A nanobody on a Rickettsia PIN domain protein, one change at a time

How does a small binding domain hold a surface that is part charged, part greasy? The target is a PIN domain protein from Rickettsia, and the sequence used may be one domain of it. PIN domains are best known as nucleases that cut RNA.

Target sequence: MIGIDTNILVRYLTEDDLVQSVKATELIKKYFGQENSIFINNIVICELVWVLEKGYKYSKEQIIMVLKEIFSTVEFSFENQQILWLSILEYETHKTDFLIF

The site mixes acidic residues (E15, D16, E61, E69, E75) with a basic one, K29, and with hydrophobic and aromatic ones such as Y12, L13, F32, Y56, Y58, M65, V66 and I70. A binder needs positive charge in some places, negative charge in another, and side chains of the right size between them.

The binder is a nanobody, a single antibody domain that reaches its target mainly through three loops, CDR1 to CDR3. Numbering runs straight along each chain rather than following an antibody scheme.

Starting binder: QVQLQESGGGLVQAGGSLRLSCAASERTASINAMGWFRQGPGKEREFAAAINLFRGRTYYADSVKGRFTISRDNDKNTVYLQMNSLKPDDTAVYYCAAARPIRRGSIRDEDAYLYWGQGTQVTVSS

A model of the two together, with the target as the first chain:
């Protein structure tokens, strides 16, 4: 099991840099089919939301879809899966900034 | 659960143009990317063009760069492939594909795409 940081996750999701995005994709692909093999901590998730919103101008709806897909990715593991899901639902249903409980 | 419907294929003379369309079902909020792949006679299916639907960034195979333009209509959940300066080598079945917000690889890799259309034939005569 490996931990990934916000930069790796951003490069993988956006494919905005040819060299770095290829490296990020290759790293993540090594763990395909391995359940709970890639750890993503709460700080990384919060930083990702901020980067996508402020740096890449994603809409709230797009960020929610990214978060739900991250949550549903079998290779990903989290600090607290139940708390993360509740935090995503709260973000979806209210006009607030993203916050993990 | 996402359905893709292609249109706009046909027969065209070399040097001509065609515009392909691909409409996605009403669940497009779950789609991060749409792309076009093509399979010529006796060849493997290859990447042609894709667009990241969240950012609007476009990606092209070297063989079509400068001649093909991918674009989108966000209101209609539709992407278009404008194909100009067509050559006989562009003859292929063109497939529309769509990927979830977390792709299973690069936007250029067909394995990253979960949803596929049935394909539309483009034939370029000399």
């Amino acid at each position: 099991m490996i931990g990934i940081d916000t930069n790796i996750l951003v490069r993988y999701l956006t494919e905005d840099d040819l060299v770095q995005s290829v490296k990020a994709t290759e790293l993540i692909k090594k763990y395909f089919g391995q359940e709970n093999s890639i750890f993503i901590n709460n700080i990384v998730i919060c930083e990702l939301v901020w980067v996508l919103e402020k740096g890449y101008k994603y809409s709230k709806e797009q960020i929610i879809m990214v978060l739900k897909e991250i949550f549903s990715t079998v290779e990903f593991s989290f600090e607290n899966q139940q708390i993360l899901w509740l935090s995503i639902l709260e973000y979806e249903t209210h006009k607030t900034d993203f916050l993990i409980f | 659960q996402v359905q893709l419907q292609e249109s706009g294929g046909g027969l065209v003379q070399a040097g001509g143009s065609l515009r392909l369309s691909c409409a996605a079902s009403e669940r497009t909020a779950s789609i991060n990317a749409m792309g076009w792949f093509r399979q010529g006679p006796g060849k493997e299916r290859e990447f042609a063009a894709a667009i990241n639907l969240f950012r609007g960034r476009t990606y092209y195979a070297d063989s079509v760069k400068g001649r093909f333009t991918i674009s989108r209509d966000n209101d209609k959940n539709t992407v278009y492939l404008q194909m100009n300066s067509l050559k006989p080598d562009d003859t292929a079945v063109y497939y529309c594909a769509a990927a979830r917000p977390i792709r299973r690889g690069s936007i250029r890799d067909e394995d990253a795409y979960l949803y596929w259309g049935q394909g539309t034939q483009v034939t370029v005569s000399s």

In the starting model, CDR3 supplies most of the contacts. The binder's R100, R103 and R104 pair with the target's E69, E15 and E75, while its D109 pairs with K29. CDR2 adds F54, R55, R57 and Y59. All structures and binding changes here are computed, not measured in a laboratory. Each trial is compared with the current lead, the best predicted design so far.

Trial 1. Q: S106R replaces a small polar side chain in CDR3 with a long, positively charged one. What happens to predicted binding? A: The variant is a much poorer predicted binder, so S106 stays. In the lead, S106 hydrogen-bonds to the target's E15. With R106 the model cannot settle on a reliable placement, even though arginine and E15 carry opposite charges. Probably the long side chain does not fit where a small one sat.

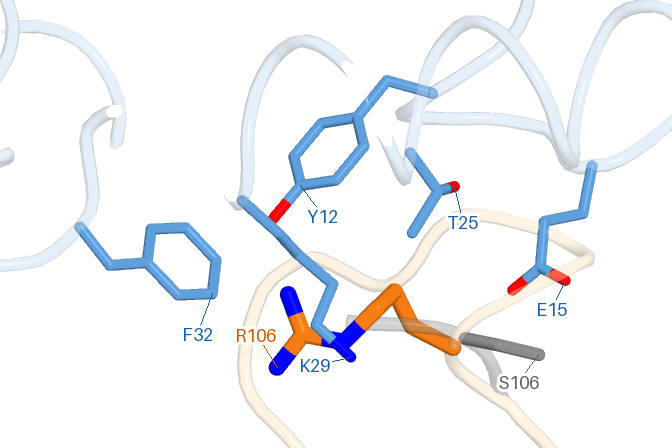
S106R, with the old side chain in gray, the new one in orange and target residues Y12, E15, T25, K29 and F32 in blue, the variant laid onto the earlier design's pose. These views use one predicted model apiece and draw its polar contacts as dashes; the discussion ignores those that don't recur across predictions.

Trial 2. Q: D109R, also in CDR3, turns a negative side chain into a positive one. Does the site accept it? A: Predicted affinity decreases greatly, and D109 is kept. That aspartate forms a salt bridge with the target's K29. Arginine would set positive against positive, which likely explains why the model finds no dependable pose.

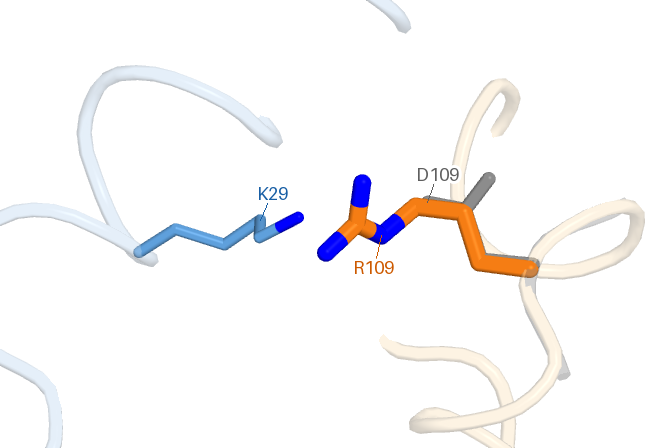
D109R beside target residue K29, the variant laid onto the earlier design's pose.

Trial 3. Q: D109E keeps the negative charge at the same position but lengthens the side chain slightly. Is that any different? A: It is a far better predicted binder, and E109 enters the current lead. The salt bridge with K29 is present before and after, and E109 now also lies near the target's E26, a like charge. Elsewhere, F54 gains contact with M65, while I102 trades L13 for Y12, R55 loses T14 and G105 loses a backbone hydrogen bond to Y12. These contacts do not account for so large a gain.

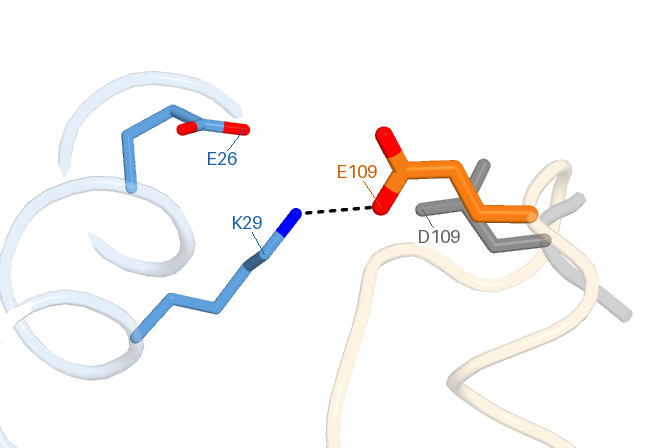
D109E with target residues E26 and K29.

Trial 4. Q: In CDR2, R57K exchanges one positively charged side chain for another. Does the exact choice matter? A: Barely: the two are expected to bind about equally well, and the lead keeps R57. The arginine side chain hydrogen-bonds to the backbone of the target's D16 and lies against that residue. K57 keeps only the second contact. Both carry a positive charge near an acidic residue, which may be why little changes.

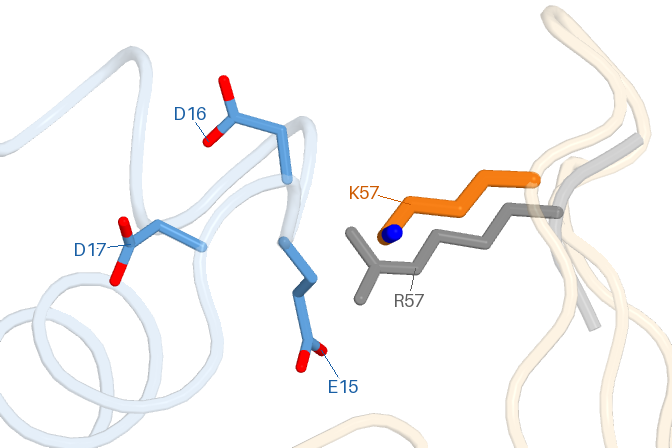
R57K with target residues E15, D16 and D17.

Trial 5. Q: G105S adds a very small side chain to a CDR3 glycine. Is there room for it? A: The model says this is a much poorer binder, so G105 remains. The glycine makes only slight contact with E15, T25 and K29, yet S105 has no lasting contact with the target and the whole binder sits differently. A likely reading is that this spot has little space for any side chain.

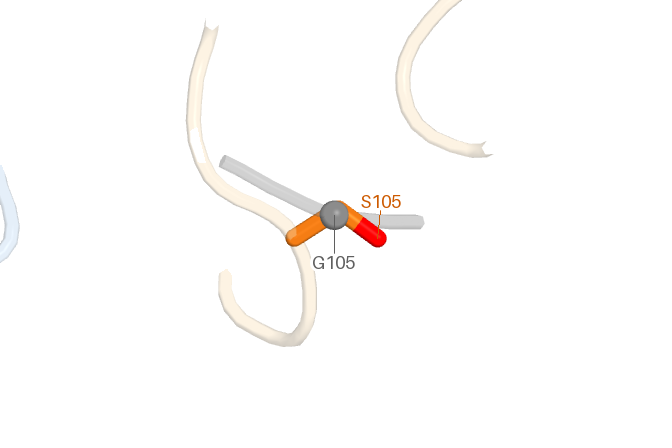
G105S, with the old binder laid onto the new pose and no target residue close enough to be drawn.

Trial 6. Q: R104E reverses the charge of a CDR3 side chain. What follows? A: A large loss of predicted affinity, and R104 is retained. The arginine lies against the target's F32 and forms a salt bridge with E75. Glutamate would bring a negative charge towards that acidic residue, so repulsion is a reasonable guess, and no trustworthy pose emerges.

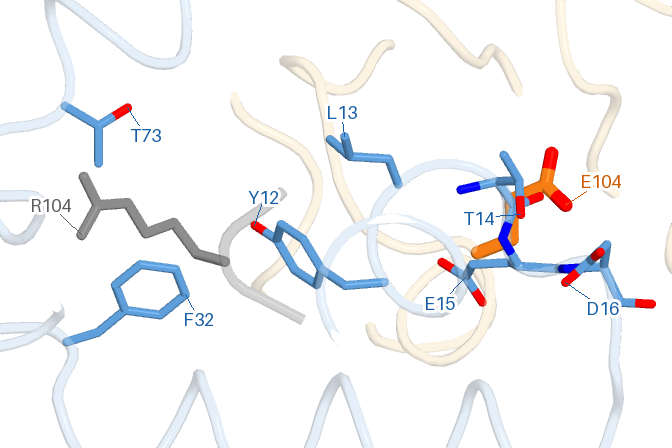
R104E with target residues Y12, L13, T14, E15, D16, F32 and T73, the variant laid onto the earlier design's pose.

Trial 7. Q: R104V removes the charge at that position instead of reversing it, leaving a short hydrophobic side chain. Would that be tolerated? A: It too is expected to reduce affinity severely, and R104 stays in the lead. Valine could in principle suit F32, but it cannot form the salt bridge with E75. Again the model gives no firm placement. Loss of the positive charge is the simplest explanation for both failures at 104.

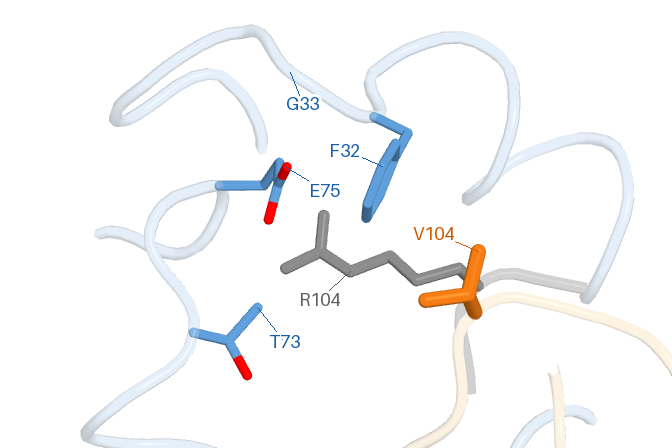
R104V with target residues F32, G33, T73 and E75.

Trial 8. Q: R103L, next door in CDR3, exchanges a charged side chain for a hydrophobic one. Better or poorer? A: Far poorer, by prediction, so R103 is kept. The arginine side chain forms a salt bridge with E15 and hydrogen bonds to the backbone of Y12 and L13. L103 loses all of these, keeping a backbone hydrogen bond to Y12 and contact with E15. S106 also loses its hydrogen bond to E15. An uncharged, nonpolar side chain probably cannot replace what the arginine supplies.

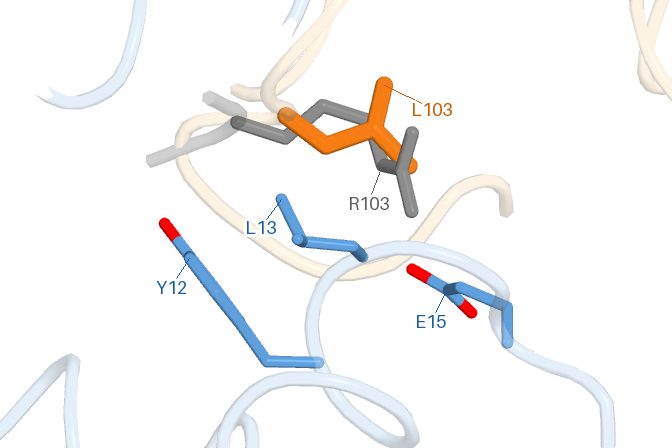
R103L with target residues Y12, L13 and E15.

Trial 9. Q: R55I makes the same kind of swap, charged to hydrophobic, but in CDR2. Does it turn out the same way? A: No, this one is a better predicted binder, and I55 joins E109 in the current lead. R55 touches the target's Y56 and Y58. I55 touches both and T14 as well, and nearby N52 gains a side-chain hydrogen bond to the backbone of T14. R55 had no salt bridge to lose, and a hydrophobic side chain plausibly suits the two tyrosines.

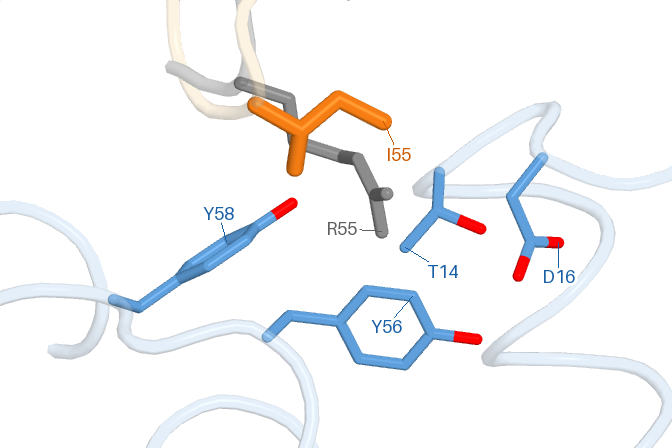
R55I with target residues T14, D16, Y56 and Y58.

Trial 10. Q: S106K returns to position 106 with a different long, positive side chain. Does lysine fare well there? A: Its predicted affinity is much lower, and S106 stays. The serine's hydrogen bond to E15 has no reliable replacement, because the model cannot place the variant with confidence. As with arginine, excess length is the likely problem.

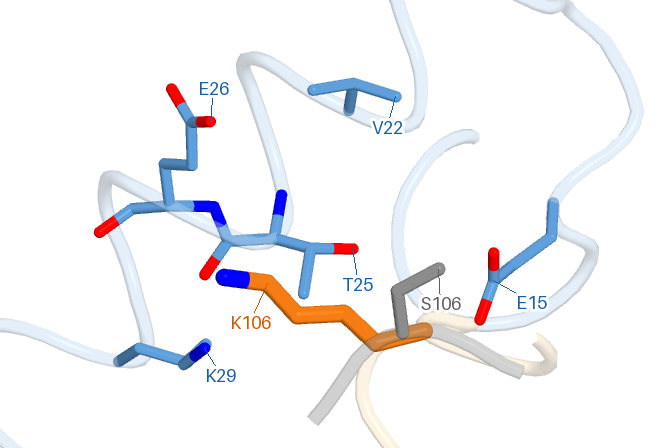
S106K with target residues E15, V22, T25, E26 and K29, the variant laid onto the earlier design's pose.

Trial 11. Q: P101Y puts a large aromatic side chain in place of a compact CDR3 proline. Does more surface help? A: It is expected to reduce affinity sharply, so P101 is kept. In the lead, the proline rests against the target's E69. No convincing pose is found for Y101, perhaps because the bulkier ring does not fit.

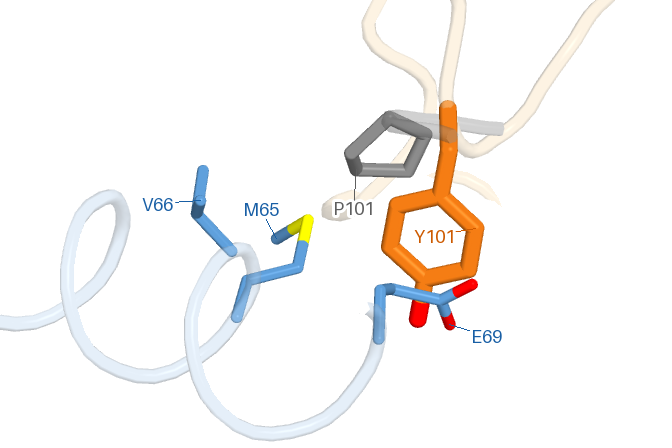
P101Y with target residues M65, V66 and E69, the variant laid onto the earlier design's pose.

Trial 12. Q: N52D, in CDR2, changes a neutral side chain into a negative one of nearly the same size. Does the charge matter? A: Predicted affinity drops by a wide margin, and N52 remains. The asparagine side chain hydrogen-bonds to the backbone of T14, whereas D52 holds no lasting contact. I55 also loses T14, and R103 loses its packing against E15. The added negative charge lies near an acidic stretch, E15 and D16, which may be the cause.

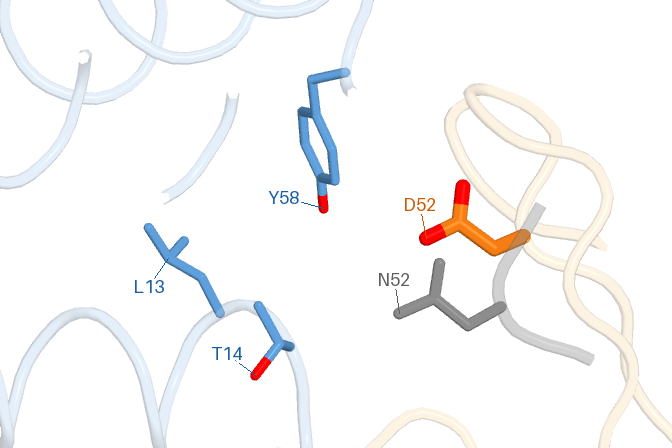
N52D with target residues L13, T14 and Y58.

Trial 13. Q: I102V trims a CDR3 hydrophobic side chain slightly. Is less more here? A: Yes, by prediction: this is a better binder, and V102 joins I55 and E109 in the current lead. I102 touches Y12, E69 and I70. V102 touches L13, V66 and E69, and its backbone hydrogen-bonds to E69. A29 gains contact with E61 and G105 a backbone hydrogen bond to Y12, while R103 loses its packing on E15. The smaller side chain may let the loop settle more closely.

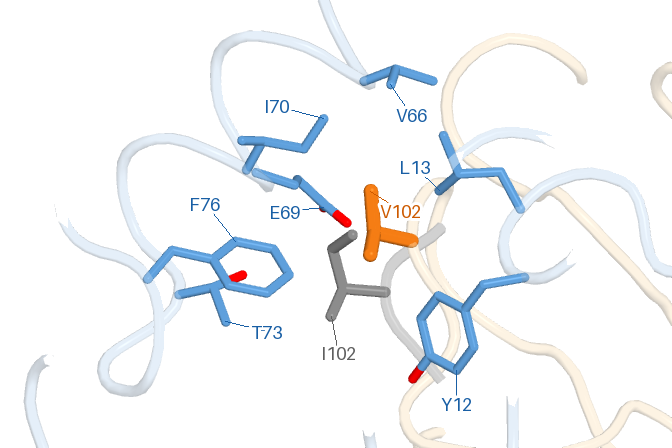
I102V with target residues Y12, L13, V66, E69, I70, T73 and F76.

Trial 14. Q: G105N places a larger polar side chain on the CDR3 glycine. How does it fare? A: It is a far poorer predicted binder, and G105 is retained. The glycine's backbone hydrogen bond to Y12 is present in the lead, but the model offers no secure pose for N105. Lack of room for a side chain would fit this result and the serine one.

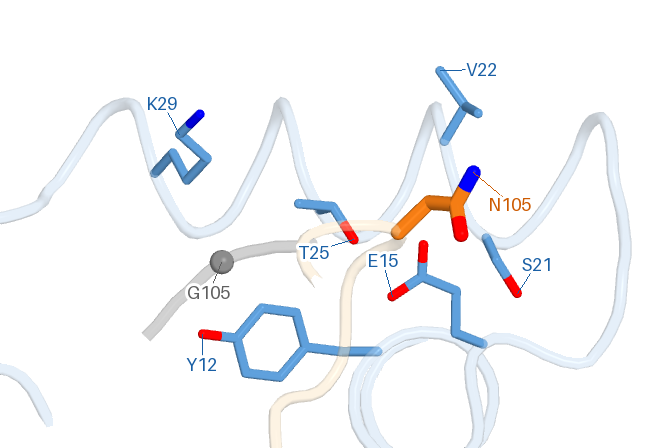
G105N with target residues Y12, E15, S21, V22, T25 and K29, the variant laid onto the earlier design's pose.

Trial 15. Q: R103N keeps a polar side chain at 103 but removes its charge and much of its length. Is polarity enough? A: Not according to the model, which expects reduced affinity, so R103 stays. N103 keeps the backbone hydrogen bond to Y12 but loses the salt bridge with E15 and the side-chain hydrogen bonds to the backbone of Y12 and L13. G105 loses its bond to Y12 too, though R57 gains one to the backbone of D16. The missing positive charge is a likely cause, as it was with leucine.

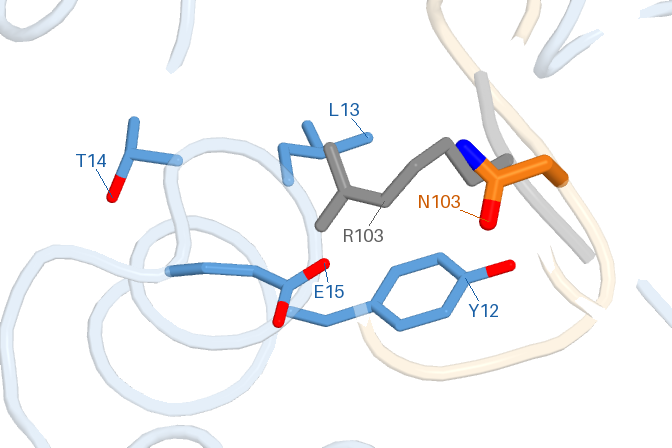
R103N with target residues Y12, L13, T14 and E15.

Trial 16. Q: E109D restores the shorter acid at 109, now alongside I55 and V102. Does length matter here? A: Hardly at all: predicted affinity is about the same, and the lead keeps E109. Either acid forms the salt bridge with K29. The shared negative charge is probably what counts in this setting.

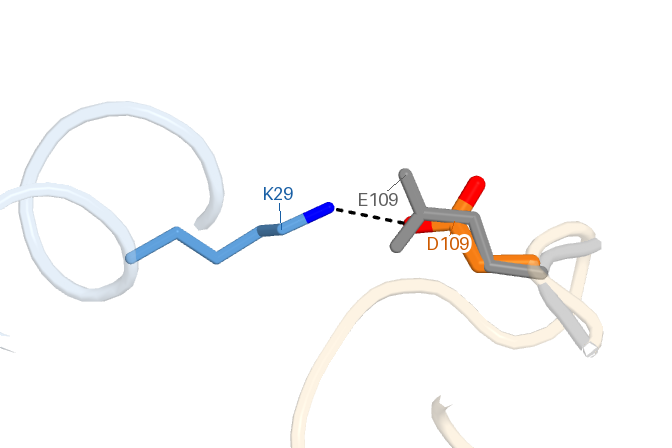
E109D with target residue K29.

Trial 17. Q: A29D, in CDR1, replaces a small neutral side chain with an acidic one. Is it welcome? A: It is a poorer predicted binder, so A29 is kept. The alanine touches the target's E61, but D29 makes no lasting contact. V102 loses its backbone hydrogen bond to E69, and G105 loses its own to Y12. Repulsion between two acids is a plausible reason.

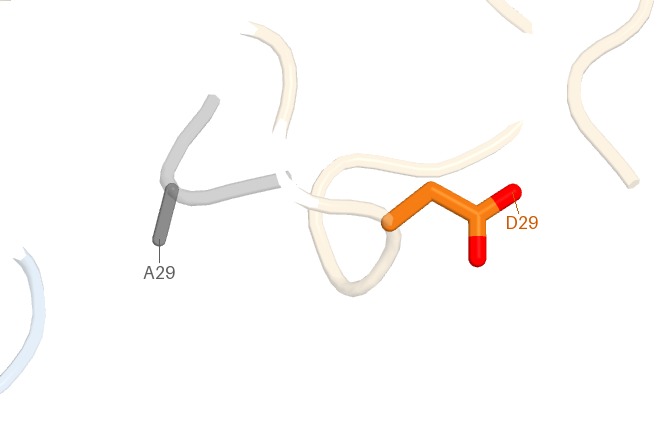
A29D, with the old binder laid onto the new pose and no target residue close enough to be drawn.

Trial 18. Q: Y59F removes only a hydroxyl group from a CDR2 aromatic side chain. Can so small a change matter? A: Greatly, by prediction: affinity decreases by a large amount, and Y59 stays. The tyrosine side chain hydrogen-bonds to the backbone of E15, while F59 merely lies against that residue. R57 gains hydrogen bonds to the backbone of E15 and D16, but they evidently do not compensate. The lost polar group is the likely reason.

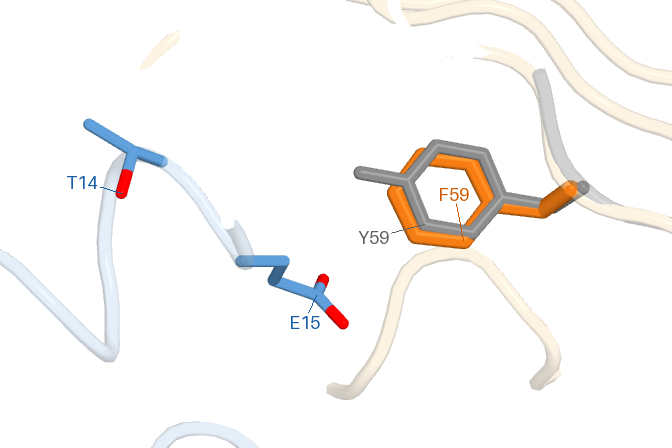
Y59F with target residues T14 and E15.

The best predicted design therefore carries three changes, R55I + I102V + D109E, and is a far better predicted binder than the starting one.

Final binder: QVQLQESGGGLVQAGGSLRLSCAASERTASINAMGWFRQGPGKEREFAAAINLFIGRTYYADSVKGRFTISRDNDKNTVYLQMNSLKPDDTAVYYCAAARPVRRGSIREEDAYLYWGQGTQVTVSS

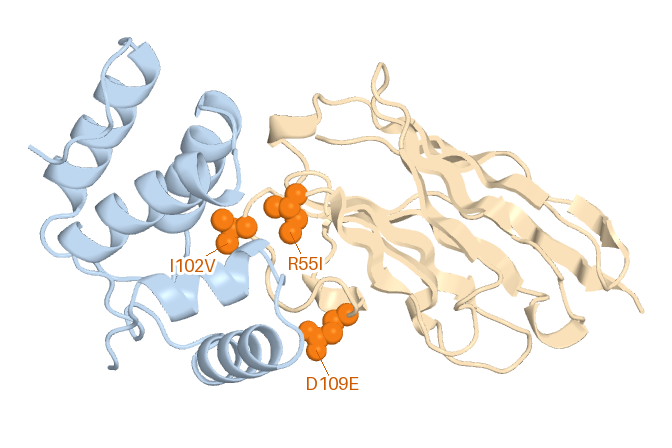
The whole final complex, with the target in pale blue, the binder in pale orange and the side chains that differ from the start as orange spheres.

What does this target want from a binder? The predictions favor positive charge facing its acidic residues. Arginine at 103, near E15, outperforms leucine and asparagine, and arginine at 104, near E75, outperforms glutamate and valine. Position 57, beside D16, accepts arginine or lysine. R100 also pairs with E69, but no change tests it.

Facing K29, position 109 needs an acid. Glutamate is strongly favored over aspartate in the first comparison but about equal in the later one, so its advantage seems to depend on the rest of the design.

Between the charges, fit matters. The model prefers isoleucine at 55, near Y56 and Y58, and valine over isoleucine at 102, near L13 and V66. It favors keeping proline at 101, where only tyrosine was tried, and glycine at 105, where serine and asparagine both fail. Position 106 favors a small polar serine over long basic side chains.

Some polar contacts look hard to replace: asparagine at 52, near T14, and the tyrosine hydroxyl at 59, near E15. What to avoid, then, is added negative charge near the acidic patches, as at 29, 52 and 104, bulk in the tight parts of CDR3, and the loss of an arginine that holds a salt bridge. Whether any of these designs binds in reality remains unknown.